# A helical minibinder against a PH domain-containing protein from Inquilinus limosus MP06

Target sequence: MPDFKHTPEQARAAWVAALRSDAYQQSQGALRDVNYHTEKSSFCCLGVACDVFLKLEGRGEWDCDDYFVVGDYDSSTALPDPVAEWLGLSSSLGRLTEEIDYNSIRVARDLTDLNDSAKYSFGDIADLIEGGKVALSHIPARNQ

Starting binder sequence: DLEEVLKFANRILKDVEKNVPEDLKHIVRGLLKMKNFKEADKYLEELSKELDEIEDEDEYDQLTIIIRSGRKVAKKFKKYEEEEEEEEEQ

Backbone model:
Amino acid sequence: MPDFKHTPEQARAAWVAALRSDAYQQSQGALRDVNYHTEKSSFCCLGVACDVFLKLEGRGEWDCDDYFVVGDYDSSTALPDPVAEWLGLSSSLGRLTEEIDYNSIRVARDLTDLNDSAKYSFGDIADLIEGGKVALSHIPARNQ
Amino acid sequence: DLEEVLKFANRILKDVEKNVPEDLKHIVRGLLKMKNFKEADKYLEELSKELDEIEDEDEYDQLTIIIRSGRKVAKKFKKYEEEEEEEEEQ
Repeated sequence: MPDFKHTPEQARAAWVAALRSDAYQQSQGALRDVNYHTEKSSFCCLGVACDVFLKLEGRGEWDCDDYFVVGDYDSSTALPDPVAEWLGLSSSLGRLTEEIDYNSIRVARDLTDLNDSAKYSFGDIADLIEGGKVALSHIPARNQ
Repeated sequence: DLEEVLKFANRILKDVEKNVPEDLKHIVRGLLKMKNFKEADKYLEELSKELDEIEDEDEYDQLTIIIRSGRKVAKKFKKYEEEEEEEEEQ
């Protein structure tokens, strides 16, 4: 696993800040969509995390089909494993600690459900991340 | 053009097919046969309803990736078809 410049706590804080910043236009389904006419990009909440990783770690790249590529890992629909690890998440889809009911017959189990189906805004998603509602992996214990 | 949309679809969906268990590959192969937005959208809606019934976390995640990949391809078909309609109106 490559060394990261930031702790998972710092990475998640940057992700939350980016989601709240109006810097990213929201879309659904894939990490990034590029509008060929306007050349504007839009992102799901996981795509924002990939772009923040690129900017803060100086690693990874978007390819011509909107895959995010980090070394031998790539994806267009989920976090590549290094990005999930960087964020300290237990899931490349951002699994929630508890399911969230969002209409009378549907539940959301991960951030893609919230972003795509439940129509949560980036602000709503940032609040969940900051509130500890996205399942985290353990960081190895440090010697004191 | 349509050939580039089909090449894009093939890249996206073949990638997913390689990475899912054998019992899910038939779903991806079904998506590979779709040639327009209407067919893709209809099939993806049916798959989305099935997602709610899945209890196994790994299967849920894999089907989520399949559906999201299919939606990415469906958007490409939709954009192509809208551009064709706009050109005919000009």

The target site is made largely of loops and strands. It includes aspartates at positions 33, 63, 65, 113 and 116, arginines at 95, 106 and 109, and the uncharged Gly29, Tyr67 and Leu93. The 90-residue binder meets it with helices 1, 3 and 4 and the loop before helix 4. All structures and outcomes here come from computation, with no affinity measured.

## Helix 4 and the flanking helix 1

Should the binder carry Tyr60→Leu + Ile65→Val + Lys72→Asp, its predicted affinity falls sharply, and no reliable complex emerges. In the starting binder, Tyr60 hydrogen-bonds to target Asp113, Ile65 rests on target Leu93, and Lys72 hydrogen-bonds to the backbone of target Asp65. The changes remove a hydroxyl, shorten a hydrophobic side chain and put negative charge near an aspartate. Any could contribute, and the starting design stays.

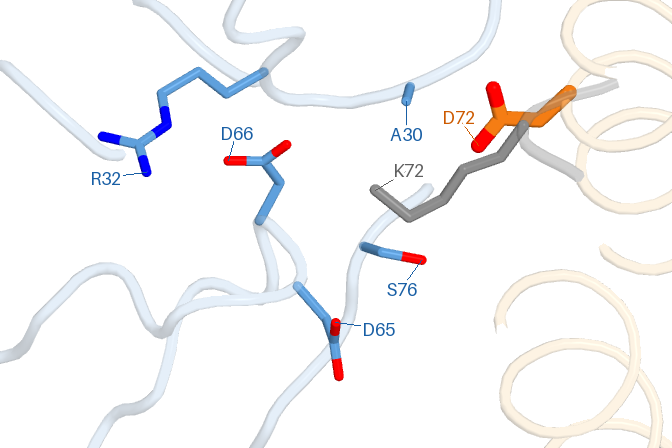
Lys72→Asp near target Ala30, Asp65 and Ser76, with the old side chain gray, the new one orange and target residues blue. Here and below, any dashes link polar atoms that lie close in one sampled model; the text counts only contacts that most of the models share.

Engineered into the starting design, Ser48→Leu + Lys79→Tyr tightens predicted binding. Binder position 48, in helix 3, only grazes the target with either side chain. Lys79 hardly reaches target Val34, whereas Tyr79 lies against target Asp33, Asn35, Tyr36 and His37, hydrogen-bonding to Asp33 and, through backbone, to His37. Binder Arg71 and Lys75 also gain packing. The broad, polar-tipped ring is the likelier source of the gain, though it is not isolated. This becomes the best design so far.

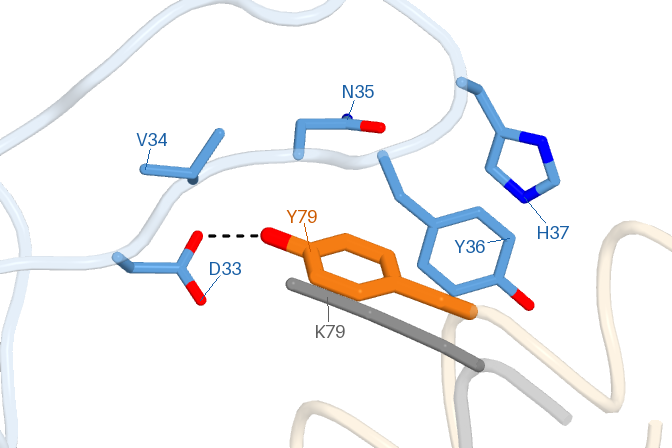
Lys79→Tyr beside target residues Asp33 through His37.

Benchmarked against the best design so far, Arg11→Gly + Tyr60→Phe ranks lower for predicted binding. Glycine in helix 1 gives up the salt bridges to target Asp63 and Asp65 and the packing on target Tyr67. Phe60 still lies against target Arg109 but, lacking a hydroxyl, loses target Asp113. Both losses plausibly matter, and neither change is kept.

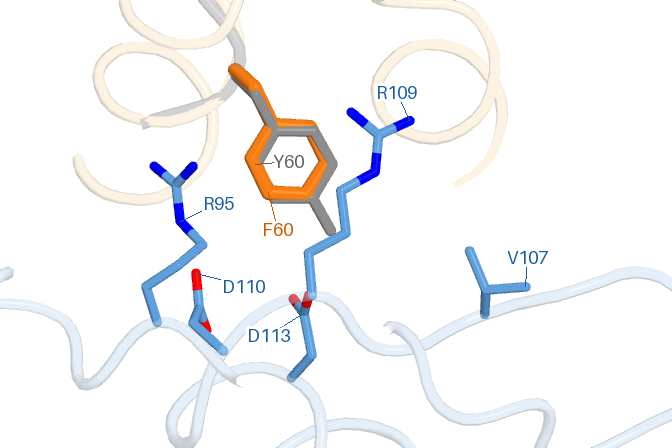
Tyr60→Phe near target Arg109 and Asp113.

The binder next receives Arg68→His + Ser69→Ile, and the computed outcome is a steep decline, with no dependable placement on the target. Binder Arg68 hydrogen-bonds to the backbones of target Gly29 and Thr77, packs on target Thr112 and forms a salt bridge with target Asp116. Shorter and mostly neutral, histidine probably cannot do the same. Isoleucine also adds bulk where Ser69 just brushes target Thr77. The pair is dropped.

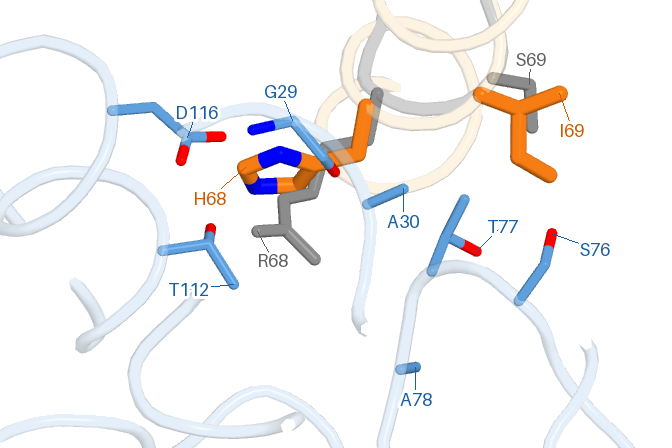
Arg68→His + Ser69→Ile laid onto the earlier pose, near target Gly29, Thr77 and Asp116.

In the event of Arg71→Asp + Glu83→Lys, predicted affinity decreases greatly and the binder's position becomes uncertain. Binder Arg71 packs on target Gly29, while Glu83 hydrogen-bonds to target Tyr36 and leans on target His37. Aspartate may be too short, or repelled by this aspartate-rich site, and lysine cannot accept a hydrogen bond as glutamate does. Neither charge reversal is retained.

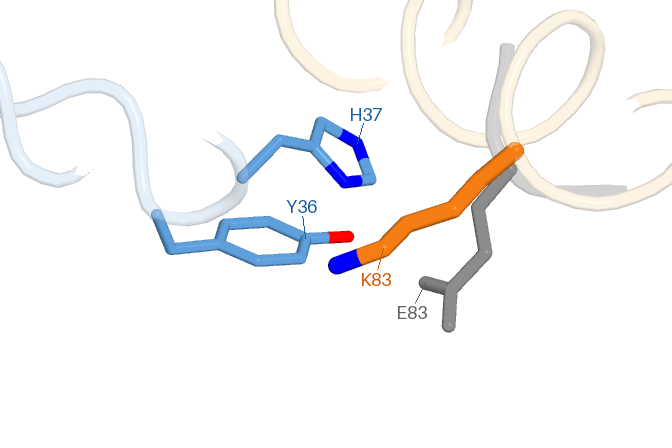
Glu83→Lys laid onto the earlier pose, beside target Tyr36 and His37.

## Helix 3, its following loop and helix 4

The complex bearing Glu55→Tyr + Arg68→Thr is predicted to be much looser than that of the best design so far, and cannot be modelled reliably. Binder Glu55, in the loop, has only marginal contact with target Arg109. Threonine at 68 lacks the reach and charge to join target Gly29, Thr77 and Asp116, a sufficient explanation, although Tyr55 may also hurt. The variant is discarded.

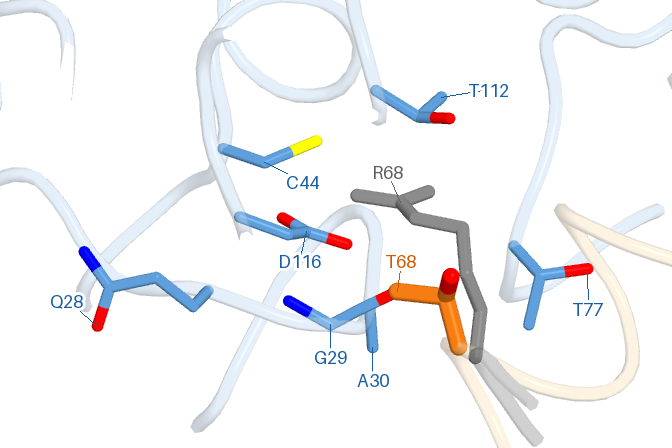
Arg68→Thr laid onto the earlier pose, among target Gly29, Thr77, Thr112 and Asp116.

Should the binder carry Leu51→Asn + Asp52→Met, its expected affinity falls a long way, with no trustworthy binding geometry. Methionine cannot replace the salt bridge from binder Asp52 to target Arg106. Leu51 only skims target Arg109 and Asp113, but a polar replacement might unsettle the end of helix 3. The effects cannot be separated, and both changes are dropped.

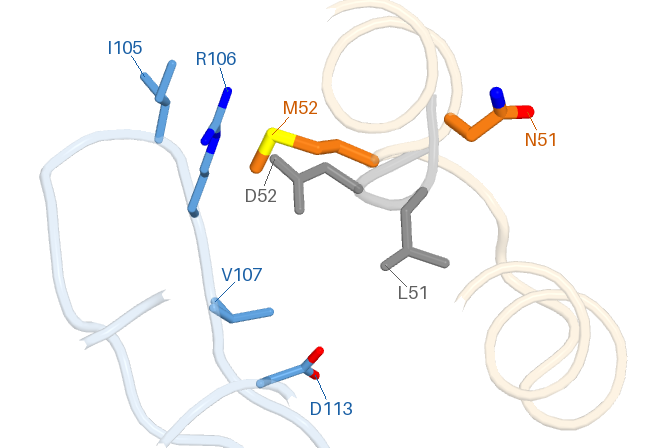
Leu51→Asn + Asp52→Met laid onto the earlier pose, near target Arg106 and Asp113.

Engineered into the best design so far, Ile12→Val + Leu48→Phe + Tyr60→Glu greatly loosens predicted binding and leaves the complex ill-defined. Glutamate would put a negative charge where binder Tyr60 hydrogen-bonds to target Asp113, making repulsion a plausible cause. Valine also trims the side chain resting on target Tyr67, and phenylalanine enlarges a peripheral one. None is carried forward.

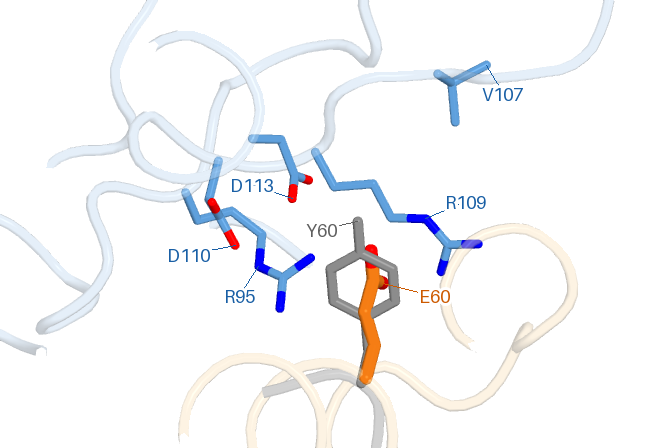
Tyr60→Glu laid onto the earlier pose, near target Arg109, Asp110 and Asp113.

Benchmarked against the best design so far, Glu50→Leu + Asp52→Glu + Tyr79→Arg ranks about equally for predicted binding. Binder position 50 stays clear of the target, and Glu52 packs on target Arg106 without the salt bridge. Arg79 gives up target Tyr36 and His37, and binder Glu83 loses its hydrogen bond, but Arg79 and binder Lys75 both form salt bridges with target Asp33. Charge pairing may offset the lost contacts. The best design so far stands.

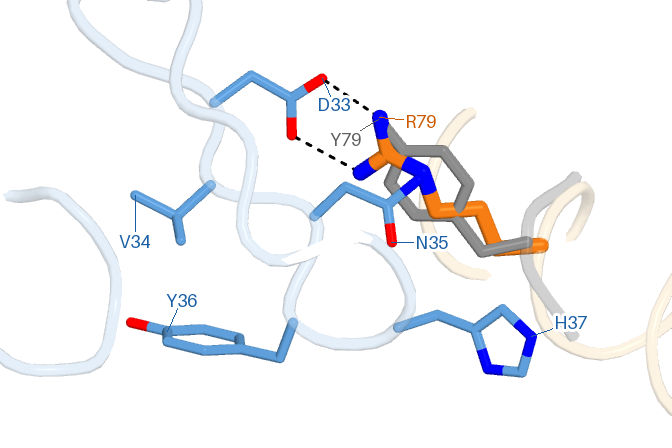
Tyr79→Arg beside target Asp33, Asn35, Tyr36 and His37.

The binder next receives Ile12→Arg + Glu57→Trp + Tyr79→Trp, and the computed outcome is a decline. Arg12 trades packing on target Tyr67 for a hydrogen bond to target Ser76, while binder Arg11 loses its packing and its salt bridge to target Asp63. Trp57 lies on target Arg95 and Arg109 but forfeits the salt bridge to Arg95. Trp79 keeps only packing on target Asp33 and Asn35. New salt bridges from binder Lys72 to target Asp33 and Asp66 apparently do not compensate, and the variant is set aside.

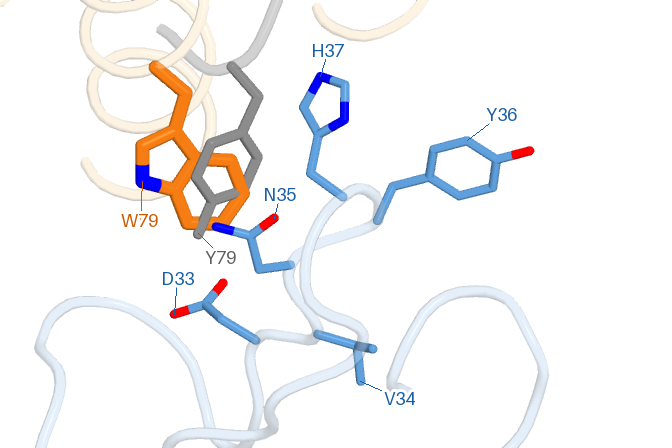
Tyr79→Trp beside target residues Asp33 through His37.

In the event of Arg68→Gln + Ser69→Lys, predicted affinity drops heavily and no consistent complex is found. Glutamine can donate hydrogen bonds, but it is shorter than arginine and cannot form a salt bridge with target Asp116. Lysine next door, by target Thr77, evidently does not restore what is lost and may itself interfere. The binder keeps Arg68 and Ser69.

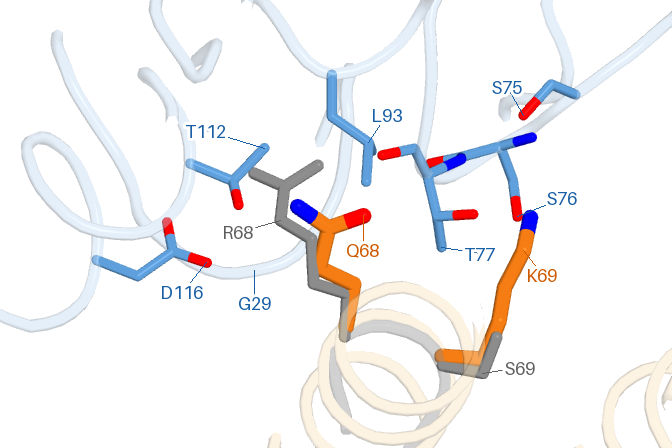
Arg68→Gln + Ser69→Lys laid onto the earlier pose, near target Gly29, Thr77 and Asp116.

The complex bearing Glu57→Ser + Tyr60→Trp is expected to be far looser, and its arrangement is unresolved. Serine cannot keep the salt bridge from binder Glu57 to target Arg95. Tryptophan is aromatic, but its bulk and differently placed donor may not fit against target Arg109 and Asp113. Neither change is adopted.

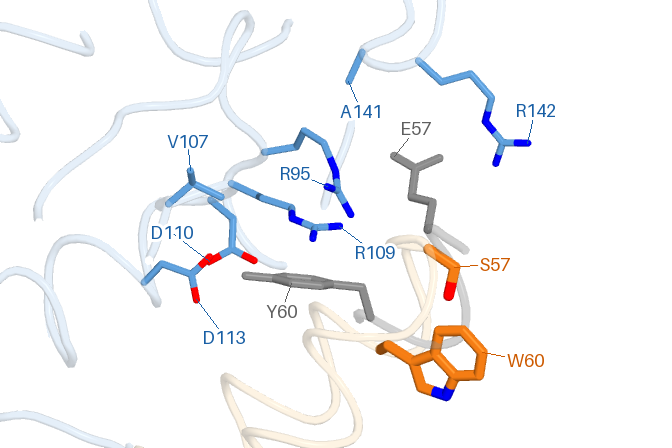
Glu57→Ser + Tyr60→Trp laid onto the earlier pose, near target Arg95, Arg109 and Asp113.

## The rim of the interface and its surroundings

Should the binder carry His26→Pro + Arg71→Met + Lys76→Arg, its predicted affinity rises. Met71 keeps the contact with target Gly29 and adds target Gln28, suggesting that a long, flexible side chain suits this loop without needing a charge. Arg76 packs on target Tyr36, which lysine only grazed, and its flat guanidinium group is a good partner for a ring. Binder position 26, in helix 2, remains away from the target. No change is isolated, and all three enter the new best design so far.

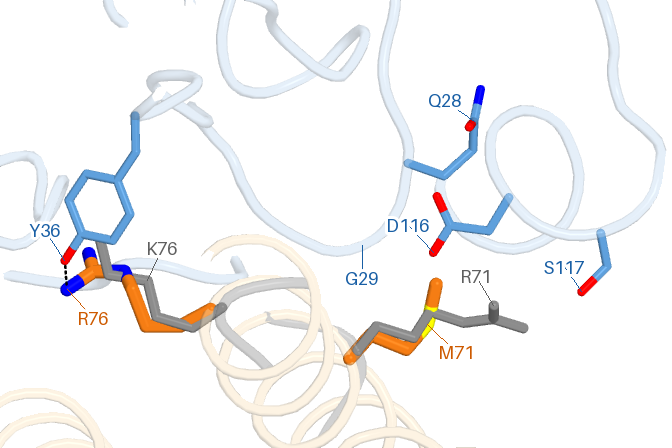
Arg71→Met + Lys76→Arg near target Gln28, Gly29 and Tyr36.

Engineered into the best design so far, Glu4→Ala + Lys38→Glu + Asp52→Ala roughly preserves predicted binding. Binder positions 4 and 38 make no lasting target contact. Ala52 loses the salt bridge and packing with target Arg106, so these appear dispensable. The earlier decline with Leu51→Asn + Asp52→Met thus more likely reflects Asn51 or methionine itself. The variant is not carried forward.

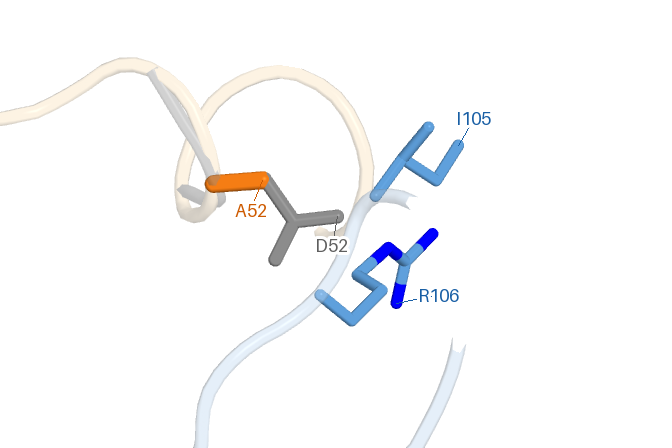
Asp52→Ala beside target Ile105 and Arg106.

Benchmarked against the best design so far, Lys14→Asn + Asn36→Thr + Glu50→Lys ranks about the same for predicted binding. These binder positions, in helix 1, a loop and helix 3, do not engage the target before or after, which probably explains the tolerance. The changes are not kept.

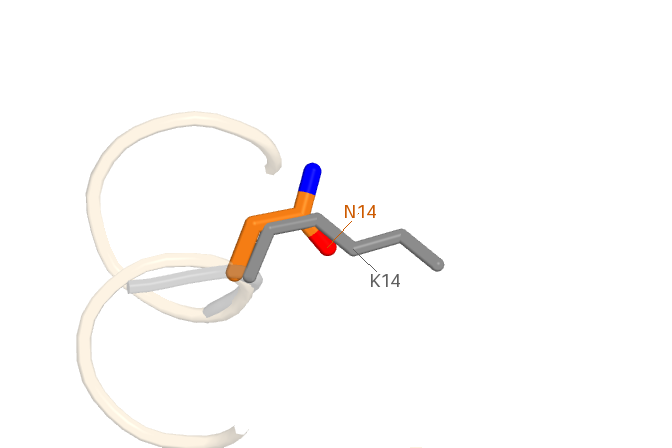
Lys14→Asn, with no target residue close enough to be drawn.

The binder next receives Glu55→Met + Glu86→Asp, and the computed outcome is a large decline, with no reliable complex. The contacts do not explain this: binder Glu55 scarcely meets target Arg109, and Glu86, in helix 4, has no steady partner on the target. An effect on the loop's shape or charge is possible but unproven. Both changes are dropped.

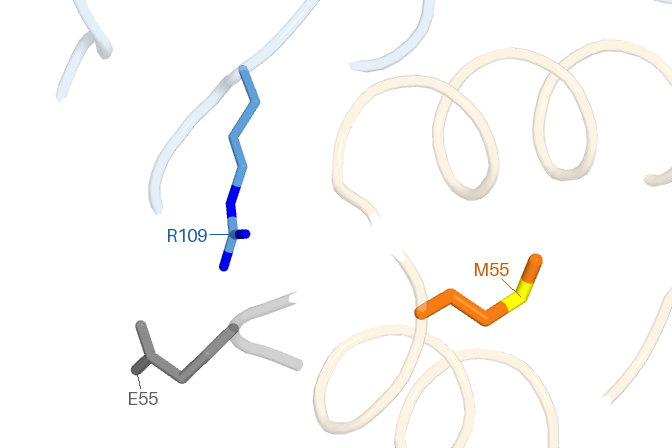
Glu55→Met laid onto the earlier pose, beside target Arg109.

In the event of Lys49→Glu + Asp58→Lys, predicted affinity stays about level. Neither binder position, in helices 3 and 4 respectively, holds a target contact with either charge. Binder Asp15 comes close to the like-charged target Asp74 at no evident cost. The best design so far is unchanged.

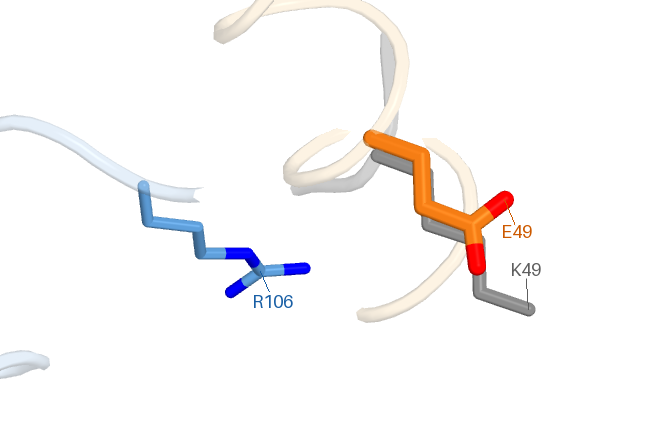
Lys49→Glu near target Arg106.

The complex bearing Tyr60→Leu + Glu82→Ala is predicted to be much looser. Leu60 still packs on target Arg109 but loses target Asp113, and the backbone hydrogen bond between binder Ile54 and target Arg109 disappears. Binder position 82 only brushes target His37 in either form, so the loss of tyrosine is the likelier cause. The variant is not retained.

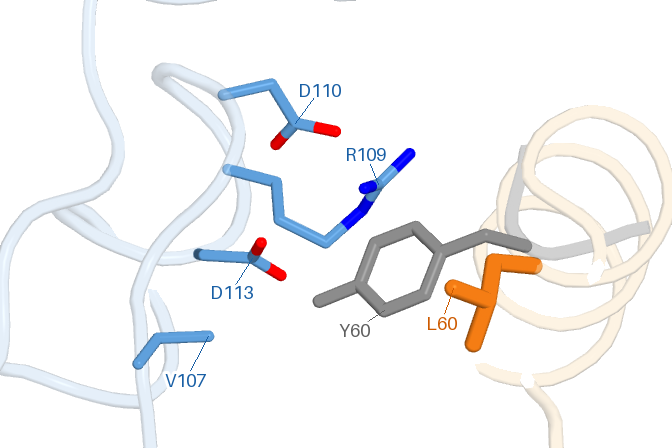
Tyr60→Leu near target Arg109, Asp110 and Asp113.

## The interface as a whole

The best design overall combines His26→Pro + Ser48→Leu + Arg71→Met + Lys76→Arg + Lys79→Tyr. It is predicted to bind better than the starting design, and its interface is modelled with confidence.

Final binder sequence: DLEEVLKFANRILKDVEKNVPEDLKPIVRGLLKMKNFKEADKYLEELLKELDEIEDEDEYDQLTIIIRSGMKVAKRFKYYEEEEEEEEEQ

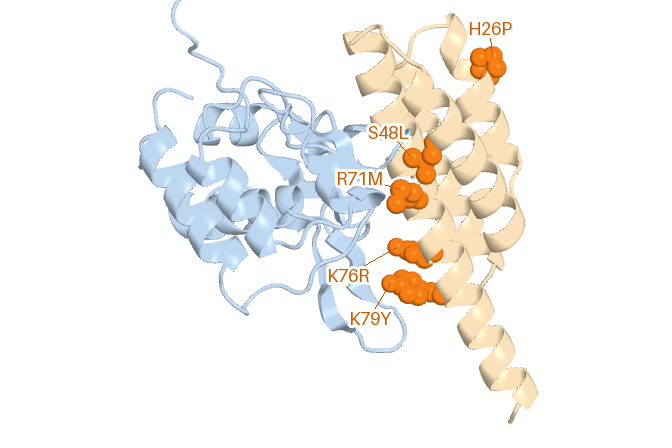
The final complex, with the target pale blue, the binder pale orange and side chains that differ from the start as orange spheres.

The predictions favor a binder built around Arg68 and Tyr60 in helix 4. Position 68 appears to need a long, positive hydrogen-bond donor that reaches target Asp116 and the backbones of Gly29 and Thr77. Position 60 appears to need a ring against target Arg109 with a hydroxyl for Asp113. Every variant replacing either residue fares worse, though always alongside other changes.

Around them, the models favor binder Arg11 against target Asp63 and Asp65, Ile12 on target Tyr67, Glu57 against target Arg95, and Lys72 by the backbone of target Asp65. At the rim they favor Met71 on target Gln28 and Gly29, Arg76 on target Tyr36, and Tyr79 along target residues 33 to 37, where arginine may also serve. Binder position 52 accepts alanine or glutamate, and several positions away from the target accept charge reversals.

The predictions argue against acidic side chains at binder positions 60, 71 and 72, and against shorter, uncharged ones at 68. They also counsel caution in replacing binder Leu51, Glu55 or Glu83, whose modest contacts may understate their roles.